A seminar walk along one face of a CheW domain

Let us begin with a phenylalanine. It sits on a strand of the target, a CheW domain protein from the family Kangiellaceae, and it offers a flat aromatic surface to whatever comes near. Every structure and every rise, fall or tie in binding that I describe is a computed estimate; none has been measured.

The target sequence: MTDTVKDVYSFLIPMIENSLLLPNATVAEIVPFMNVDLAENAESSDDWQIGQIIWRNIKIPVVSLERIQGKKDLGELRRSRIAIVYTLNSNQDVPYVAIMVQGIPRLVPVDEDNGKMLEEELPTGVKAWVDLDGRKALIPDLDLIENMLVERV
The binder we start from, a small helical protein: SRILELLRESAPNDDEFDRYNSPPTASLFRFARKAKAAIERNPELLAEFAEAFREEFGGEDALEDLAELIRNV

A model of the two together, with the target as the first chain:
């Protein structure tokens, strides 16, 4: 007998080569890149922390998941958006992280039938690769990202 | 399934997970609900809401993006 597991309503948010998949309440807001105080060497370095944003009077670090994975490309910054997400461990030093994204989120229900785990190597910062109705997405390792940011506080 | 487990682990806590099985609380969907209600009463407001959406959430096709979000609320 199979217990019915409730759908998880999630945002599927465009990234440079794939999509970001997170539960909808984990995403606090999506804002334009123009609000970011970009670090001077963000485009020329390999650093994954690319700047900061003031949001609701909180200074929030902005990260590139692509850079955390070991890639250099930031895409076209002026067309980018920033997904502000909650961190998971109630850490007062890093209550939120801002993730660079490349488009408007779609709200999708994820259930036992529409998603598949992909058997691909997990780069740094990626907890899983999934296929959701033919769309490749990553579930980020938010605990790792939080720990990386805490080390810089 | 494994995917659902990972998504639940990516939510702030278990009490907030139950909230996710109710109407979305993200600011995008709050904006979309407000816009839908206003546009239904006054279709002339569509352009105004599309511009406000572009200002707050970005994107080059704000009208199409807003229309998609409104369909989901």
């Amino acid at each position: 007998m199979t217990d019915t597991v409730k759908d998880v309503y999630s945002f599927l948010i465009p990234m440079i080569e794939n999509s970001l998949l997170l539960p909808n309440a984990t995403v606090a807001e999506i804002v334009p890149f123009m609000n970011v105080d970009l670090a001077e060497n963000a485009e020329s370095s390999d650093d994954w922390q690319i700047g900061q944003i003031i949001w609701r009077n909180i200074k929030i670090p902005v990260v590139s998941l692509e850079r955390i994975q070991g890639k250099k490309d930031l895409g076209e910054l002026r067309r980018s958006r920033i997904a502000i997400v909650y961190t998971l461990n109630s850490n007062q030093d890093v209550p939120y992280v801002a993730i660079m994204v490349q488009g408007i989120p779609r709200l999708v229900p994820v259930d036992e039938d529409n998603g598949k785990m992909l058997e691909e190597e997990l780069p740094t910062g990626v907890k899983a690769w999934v296929d959701l109705d033919g769309r490749k997405a990553l579930i980020p390792d938010l605990d790792l990202i939080e720990n990386m940011l805490v080390e810089r506080v | 399934s494994r995917i659902l487990e990972l998504l639940r682990e990516s939510a702030p806590n278990d009490d907030e997970f139950d909230r996710y099985n109710s109407p979305p609380t993200a600011s995008l969907f709050r904006f979309a609900r407000k816009a839908k209600a206003a546009i239904e009463r006054n279709p002339e407001l569509l352009a105004e809401f599309a511009e406000a959406f572009r200002e707050e959430f970005g994107g080059e096709d704000a009208l199409e993006d807003l229309a998609e979000l409104i369909r989901n609320v």

That phenylalanine is the target's Phe11. In the starting model, the binder's second helix lays Phe29 against it and against the target's Leu107. The first helix sends Ile3, Leu4, Leu6 and Leu7 into a greasy patch that includes the target's Val8, Leu21, Leu22, Met117 and Ile139. At the far end, the binder's Glu60 and Glu68 pair with the target's Arg79 and Arg106. Each trial is judged against the best design so far, which I call the template.

Trial 1 is N21P + A32G against the starting design, and the prediction reads: better, by a wide margin. Asn21, in the loop before the second helix, only grazes the target's Tyr9. Pro21 rests on the target's Phe11, Asn24 and Leu107, and a nonpolar ring plausibly suits that surface better than a polar amide. Nearby, the binder's Glu9 gains a salt bridge with the target's Lys127. Residue 32 has no steady contact in either form, and the two mutations are not separated. Both enter the template.

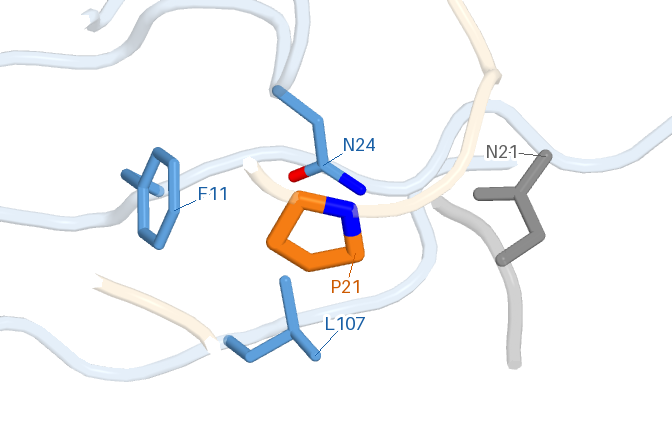
N21P in close-up, with the old side chain gray, the new one orange, and the target's Phe11, Asn24 and Leu107 blue. In every panel, a dashed line is a polar contact in that particular model; only those that persist from model to model count as bonds in the text.

Trial 2 is L7Q + S10D, and the interface it makes is predicted to be about as stable as before. Leu7, on the first helix, sits among the target's Leu21, Leu22, Val110 and Ile139. Gln7 keeps Leu21, picks up Pro23 and hydrogen-bonds to the target's Ser10. The binder's own residue 10, now aspartate, adds a salt bridge with the target's Lys127. Perhaps the new polar contacts offset the lost greasy ones. The template stays.

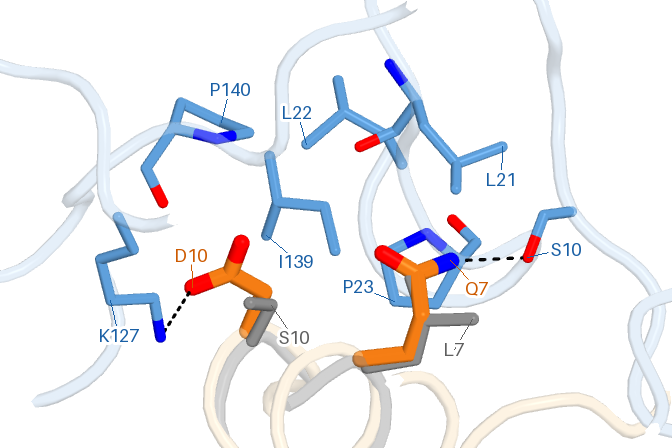
L7Q and S10D beside the target's Leu21, Leu22, Pro23 and Lys127.

Trial 3 is F17L + R71L, and for this pair the model expects binding to fall a long way. Phe17, in the loop after the first helix, lies on the target's Val8 and Pro23; Leu17 merely brushes Ala25 and Tyr86. Residue 71, on the last helix, has only a slight contact with the target's Arg106 before and after. The Glu9 salt bridge with Lys127 goes too. The contacts do not say which change matters most, and the template is unchanged.

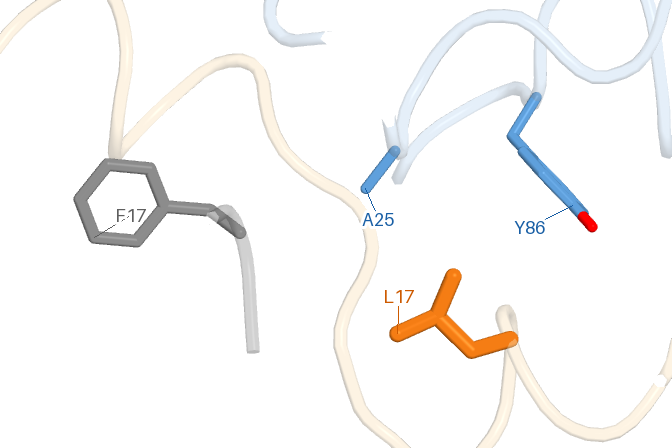
F17L in close-up, with the target's Ala25 and Tyr86.

Trial 4 is A11D + L66F, whose consequences for binding are predicted to be severe: it worsens greatly. Residue 11 follows the first helix and lightly touches the target's Pro23, Thr26 and Leu88. Aspartate stays in that spot and finds no positive partner, so an unpaired charge there may be costly. Residue 66, on the last helix, has no steady target contact as leucine or phenylalanine, so its share is unknown. The template stands.

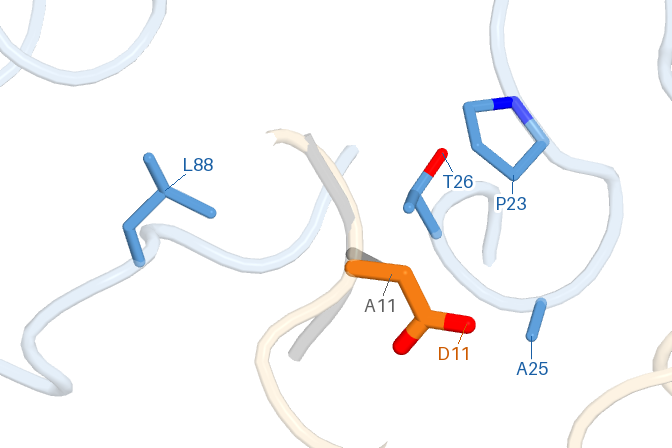
A11D beside the target's Pro23, Ala25, Thr26 and Leu88.

Trial 5 is P24A + T25V. Should both be made, recognition of the target is predicted to improve, plainly though not hugely. These residues open the second helix. Residue 24 rests on the target's Glu29 as proline or alanine, and residue 25 rests on Phe11 as threonine or valine. Valine is the less polar of that second pair, which may suit an aromatic neighbor. The binder's Phe53 also gains contact with the target's Arg81. Both mutations join the template, without separate credit.

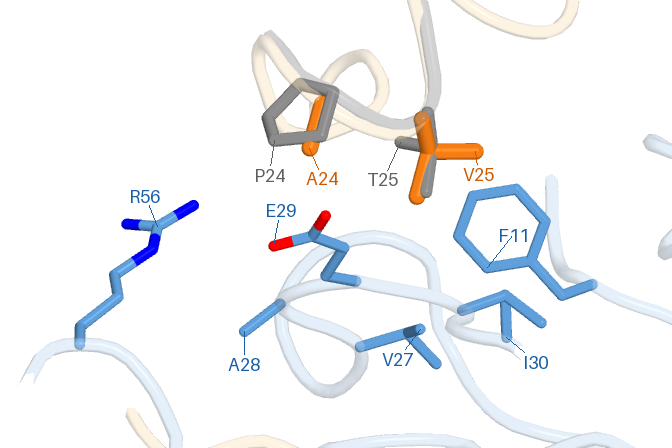
P24A and T25V at the start of the second helix, near the target's Phe11 and Glu29.

Trial 6 is A24P + E64A, a variant whose predicted binding is on par with that of the template. Proline returns at position 24 and still contacts the target's Glu29. On the last helix, Glu64 forms a salt bridge with the target's Arg79, and Ala64 reaches nothing steadily. The tie suggests that neither proline at 24 nor loss of this one salt bridge costs much in this combination. The template keeps Ala24 and Glu64.

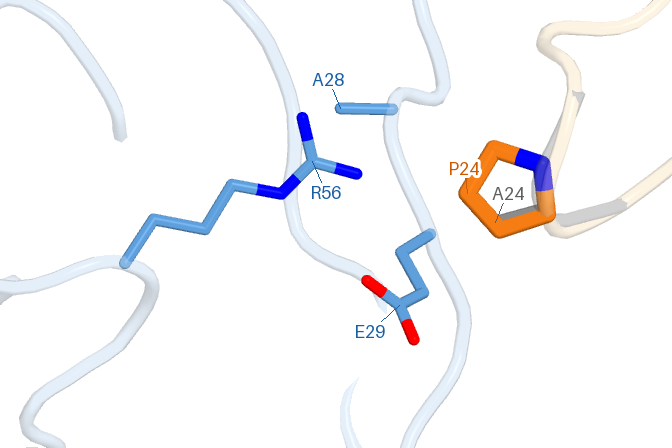
A24P in close-up, with the target's Ala28, Glu29 and Arg56.

Trial 7 is F29V + N72T against the template, and the prediction reads: far worse. Phe29 is the residue lying on the target's Phe11, Pro105 and Leu107; Val29 has no steady contact at all. On the last helix, the side chain of Asn72 hydrogen-bonds to the backbone of Ile104 and Pro105 and to Arg106, while Thr72 keeps only packing against Arg106. Losing a broad aromatic contact and a set of hydrogen bonds together plausibly explains the drop, but not how it divides. Neither mutation is kept.

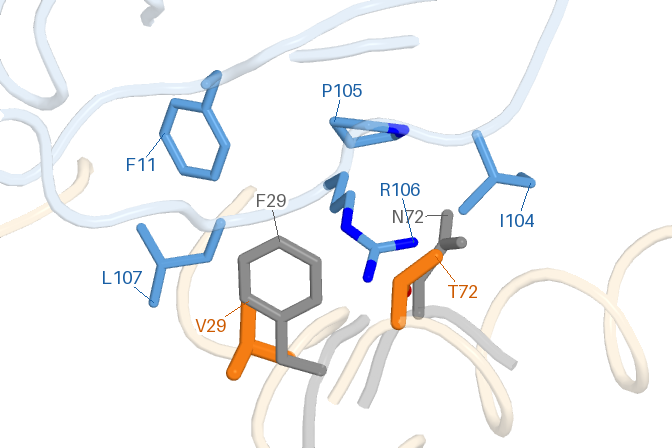
F29V and N72T, with the target's Phe11, Ile104, Pro105, Arg106 and Leu107.

Trial 8 is L28M + F49Y, and the interface is predicted to be about as stable as before. Leu28, on the second helix, sits against the target's Pro105. Met28 touches Pro105, Ile104 and Ile30, all lightly. Both side chains are nonpolar and similar in size, which may be why little changes. Residue 49, on the third helix, makes no steady target contact in either form. The template remains.

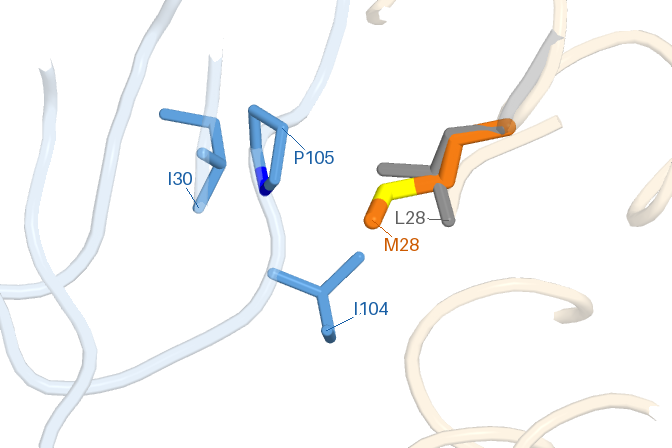
L28M beside the target's Ile30, Ile104 and Pro105.

Trial 9 is E16D + I39V, and the model expects binding to hold at about its present level. Residue 16, in the loop after the first helix, grazes the target's Ala25 with either acid. Residue 39, on the second helix, has no steady contact with the target as isoleucine or valine. Charge is kept at one position and greasiness at the other, so a tie is unsurprising. Nothing is carried forward.

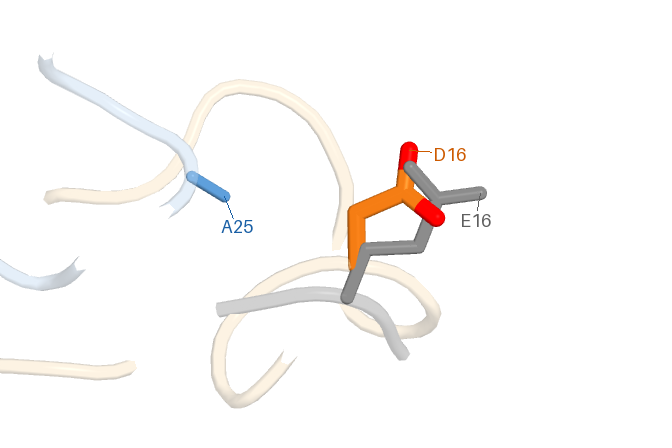
E16D in close-up, with the target's Ala25.

Trial 10 is D18G + L28M, whose predicted consequence for binding is close to nil. Asp18, in the same loop, barely meets the target's Asn24. Gly18 skims Tyr9, Asn24 and Ala25, no more firmly. Met28 makes the same light contacts with Ile30, Ile104 and Pro105 that we saw two trials ago. A side chain with so little hold on the target plausibly has little to lose. The template is unchanged.

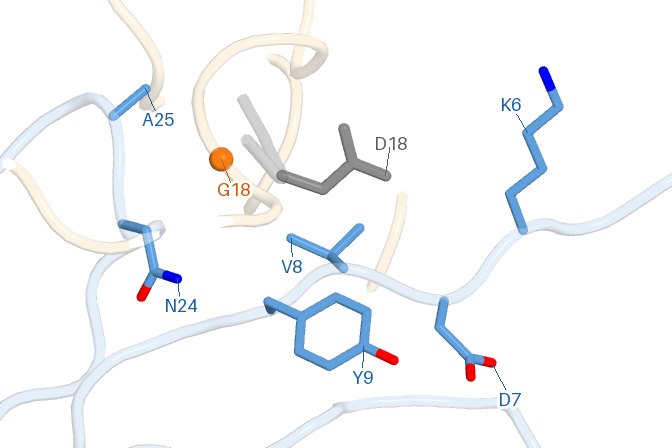
D18G near the target's Tyr9, Asn24 and Ala25.

Trial 11 is D18N + E64D. Should both be made, recognition of the target is predicted to continue much as it is. Asn18 brushes several residues, among them the target's Val8 and Pro23, without settling on any. Asp64 keeps the negative charge of Glu64 but is one carbon shorter, and the salt bridge with the target's Arg79 gives way to a faint touch. As with alanine at 64, the prediction hardly moves. The template stays.

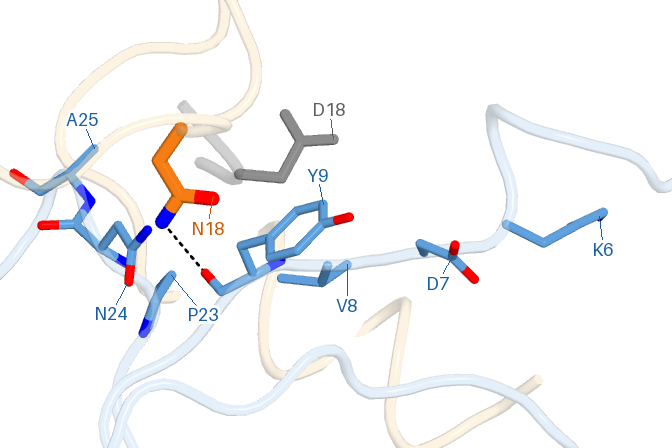
D18N in close-up, with the target's Val8, Pro23, Asn24 and Ala25.

Trial 12 is I3L + P21S, a variant whose predicted binding is about equal to the template's. Ile3, on the first helix, packs against the target's Gly115, Lys116, Met117 and Val130; Leu3 keeps all of these and adds Val110. Ser21 still rests on Phe11, as Pro21 does. The Glu9 salt bridge with Lys127 disappears, while the binder's Arg8 gains a hydrogen bond to the backbone of the target's Lys6. One greasy residue for another at position 3 plausibly changes little. The template holds its place.

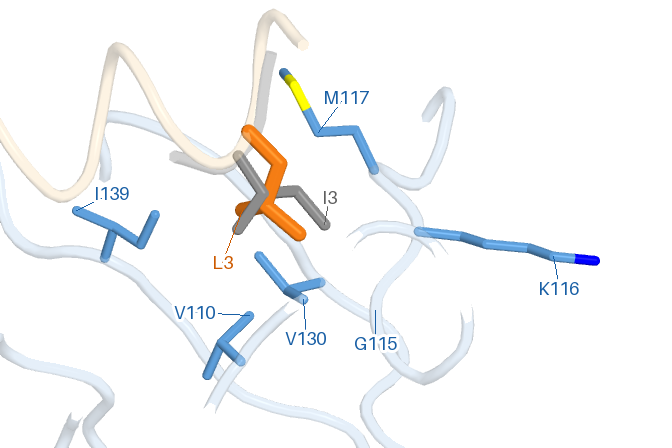
I3L beside the target's Val110, Lys116, Met117 and Val130.

Trial 13 is E9D + L69Y against the template, and the prediction reads: far worse. Asp9, on the first helix, no longer pairs with the target's Lys127. On the last helix, Leu69 packs against the target's Ile104. Tyr69 does too, and adds Arg106, yet the neighboring Glu68 and Asn72 lose their hydrogen bonds to the backbone of Ile104. The larger, more polar tyrosine may disturb that cluster, though the trial does not isolate it. The template is kept.

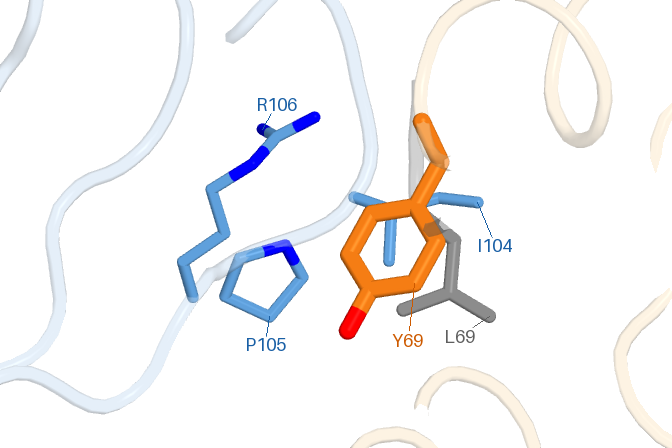
L69Y in close-up, with the target's Ile104, Pro105 and Arg106.

Trial 14 is L7S + E9L, and the interface is predicted to be much less stable. Ser7 leaves the target's Leu21, Leu22, Val110 and Ile139 and reaches only Val8. It is small and polar, and so plausibly fills the greasy patch poorly; the glutamine tried earlier at this position is longer and still met Leu21. Leu9 gives up the salt bridge with Lys127 as well. The two effects stay entangled, and the template is unaltered.

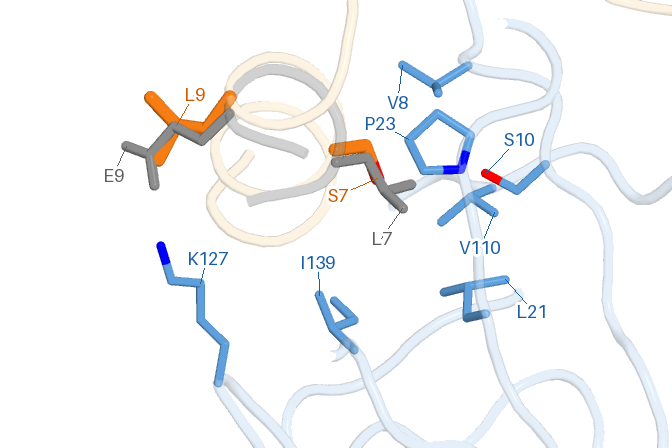
L7S and E9L, with the target's Val8, Leu21, Val110, Lys127 and Ile139.

Trial 15 is E9R + E16P, and for this pair the model expects binding to hold. Arg9 cannot pair with the target's Lys127, since both are positive, and it only grazes Leu88. Pro16 touches Pro23 and Ala25 lightly. One might expect the reversed charge to hurt; the contacts do not explain why the prediction stays level. The template carries on with Glu9 and Glu16.

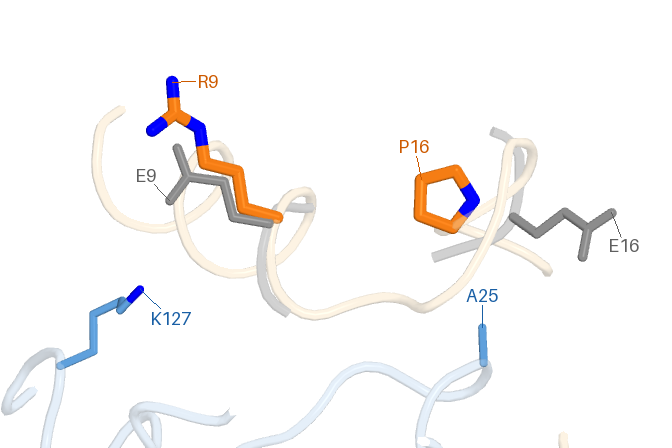
E9R and E16P near the target's Ala25 and Lys127.

Trial 16 is S22I + E60N, whose consequences are predicted to be plainly unfavorable: binding worsens. Ser22, just before the second helix, uses its side chain to hydrogen-bond to the backbone of the target's Ala28. Ile22 cannot, and finds no steady contact. Glu60, in the loop before the last helix, forms a salt bridge with the target's Arg78; Asn60 is neutral and keeps only a hydrogen bond to that residue's backbone. Either loss could contribute. Neither mutation enters the template.

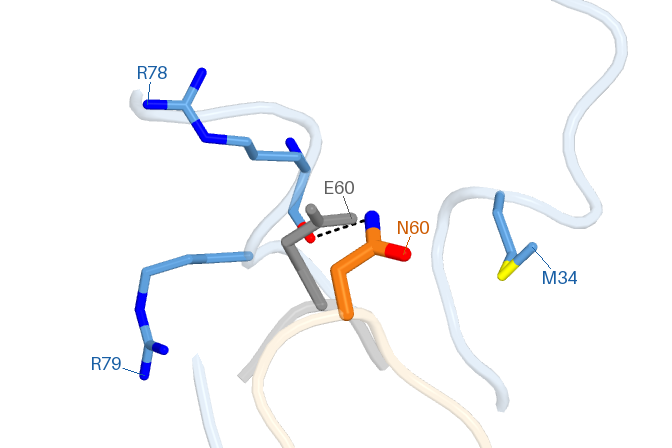
E60N in close-up, with the target's Met34, Arg78 and Arg79.

Trial 17 is S10T + F17M. Should both be made, recognition of the target is predicted to continue nearly unaltered. Thr10 keeps its backbone hydrogen bond to the target's Thr26 and adds a side-chain hydrogen bond to Lys127, plus contact with Ile139 and Leu142. Met17 loses Phe17's contact with Val8, and the Glu9 salt bridge goes. Gains at 10 may balance losses elsewhere. The template is not replaced.

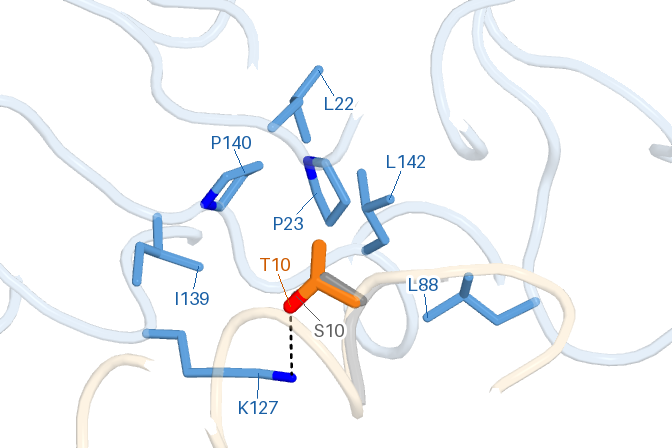
S10T beside the target's Pro23, Lys127, Ile139 and Leu142.

That completes the trials. The overall best is the design from trial 5, which carries N21P, A32G, P24A and T25V and is predicted to bind far better than the starting design.

The final sequence: SRILELLRESAPNDDEFDRYPSPAVASLFRFGRKAKAAIERNPELLAEFAEAFREEFGGEDALEDLAELIRNV

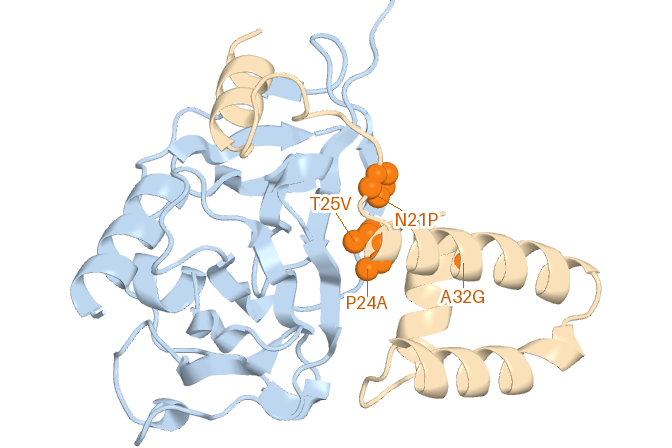
The whole final complex, with the target pale blue, the binder pale orange, and the side chains that differ from the start shown as orange spheres.

So what does this target want from a binder? The predictions favor a greasy first helix: isoleucine or leucine at 3, and at 7 a side chain long enough to reach the target's Leu21. Leucine does this, glutamine is tolerated alongside S10D, and serine appears in a much weaker pair. Around Phe11, they favor a broad aromatic at 29 and a small nonpolar residue at 25. Position 21 accepts proline or serine, and position 24 proline or alanine, at least in the pairs tried.

At the arginine-rich end, the predictions favor keeping Glu60 near Arg78, and Asn72, whose side chain hydrogen-bonds along the stretch from Ile104 to Arg106. Leu69 belongs to the same cluster. Ser22 looks worth keeping for its hydrogen bond to Ala28. These readings come from paired mutations, so each is a lead rather than a proof.

Not every salt bridge weighs the same. Those from Glu9 and Glu64 can vanish with little predicted change. Position 28 takes leucine or methionine, and 16 and 18 are permissive. Position 17 is unsettled: leucine sits in a much weaker pair, methionine in an equal one. What to avoid, on this evidence, is an unpaired charge at 11, a short polar residue at 7, a shrunken side chain at 29, and a greasy one at 22.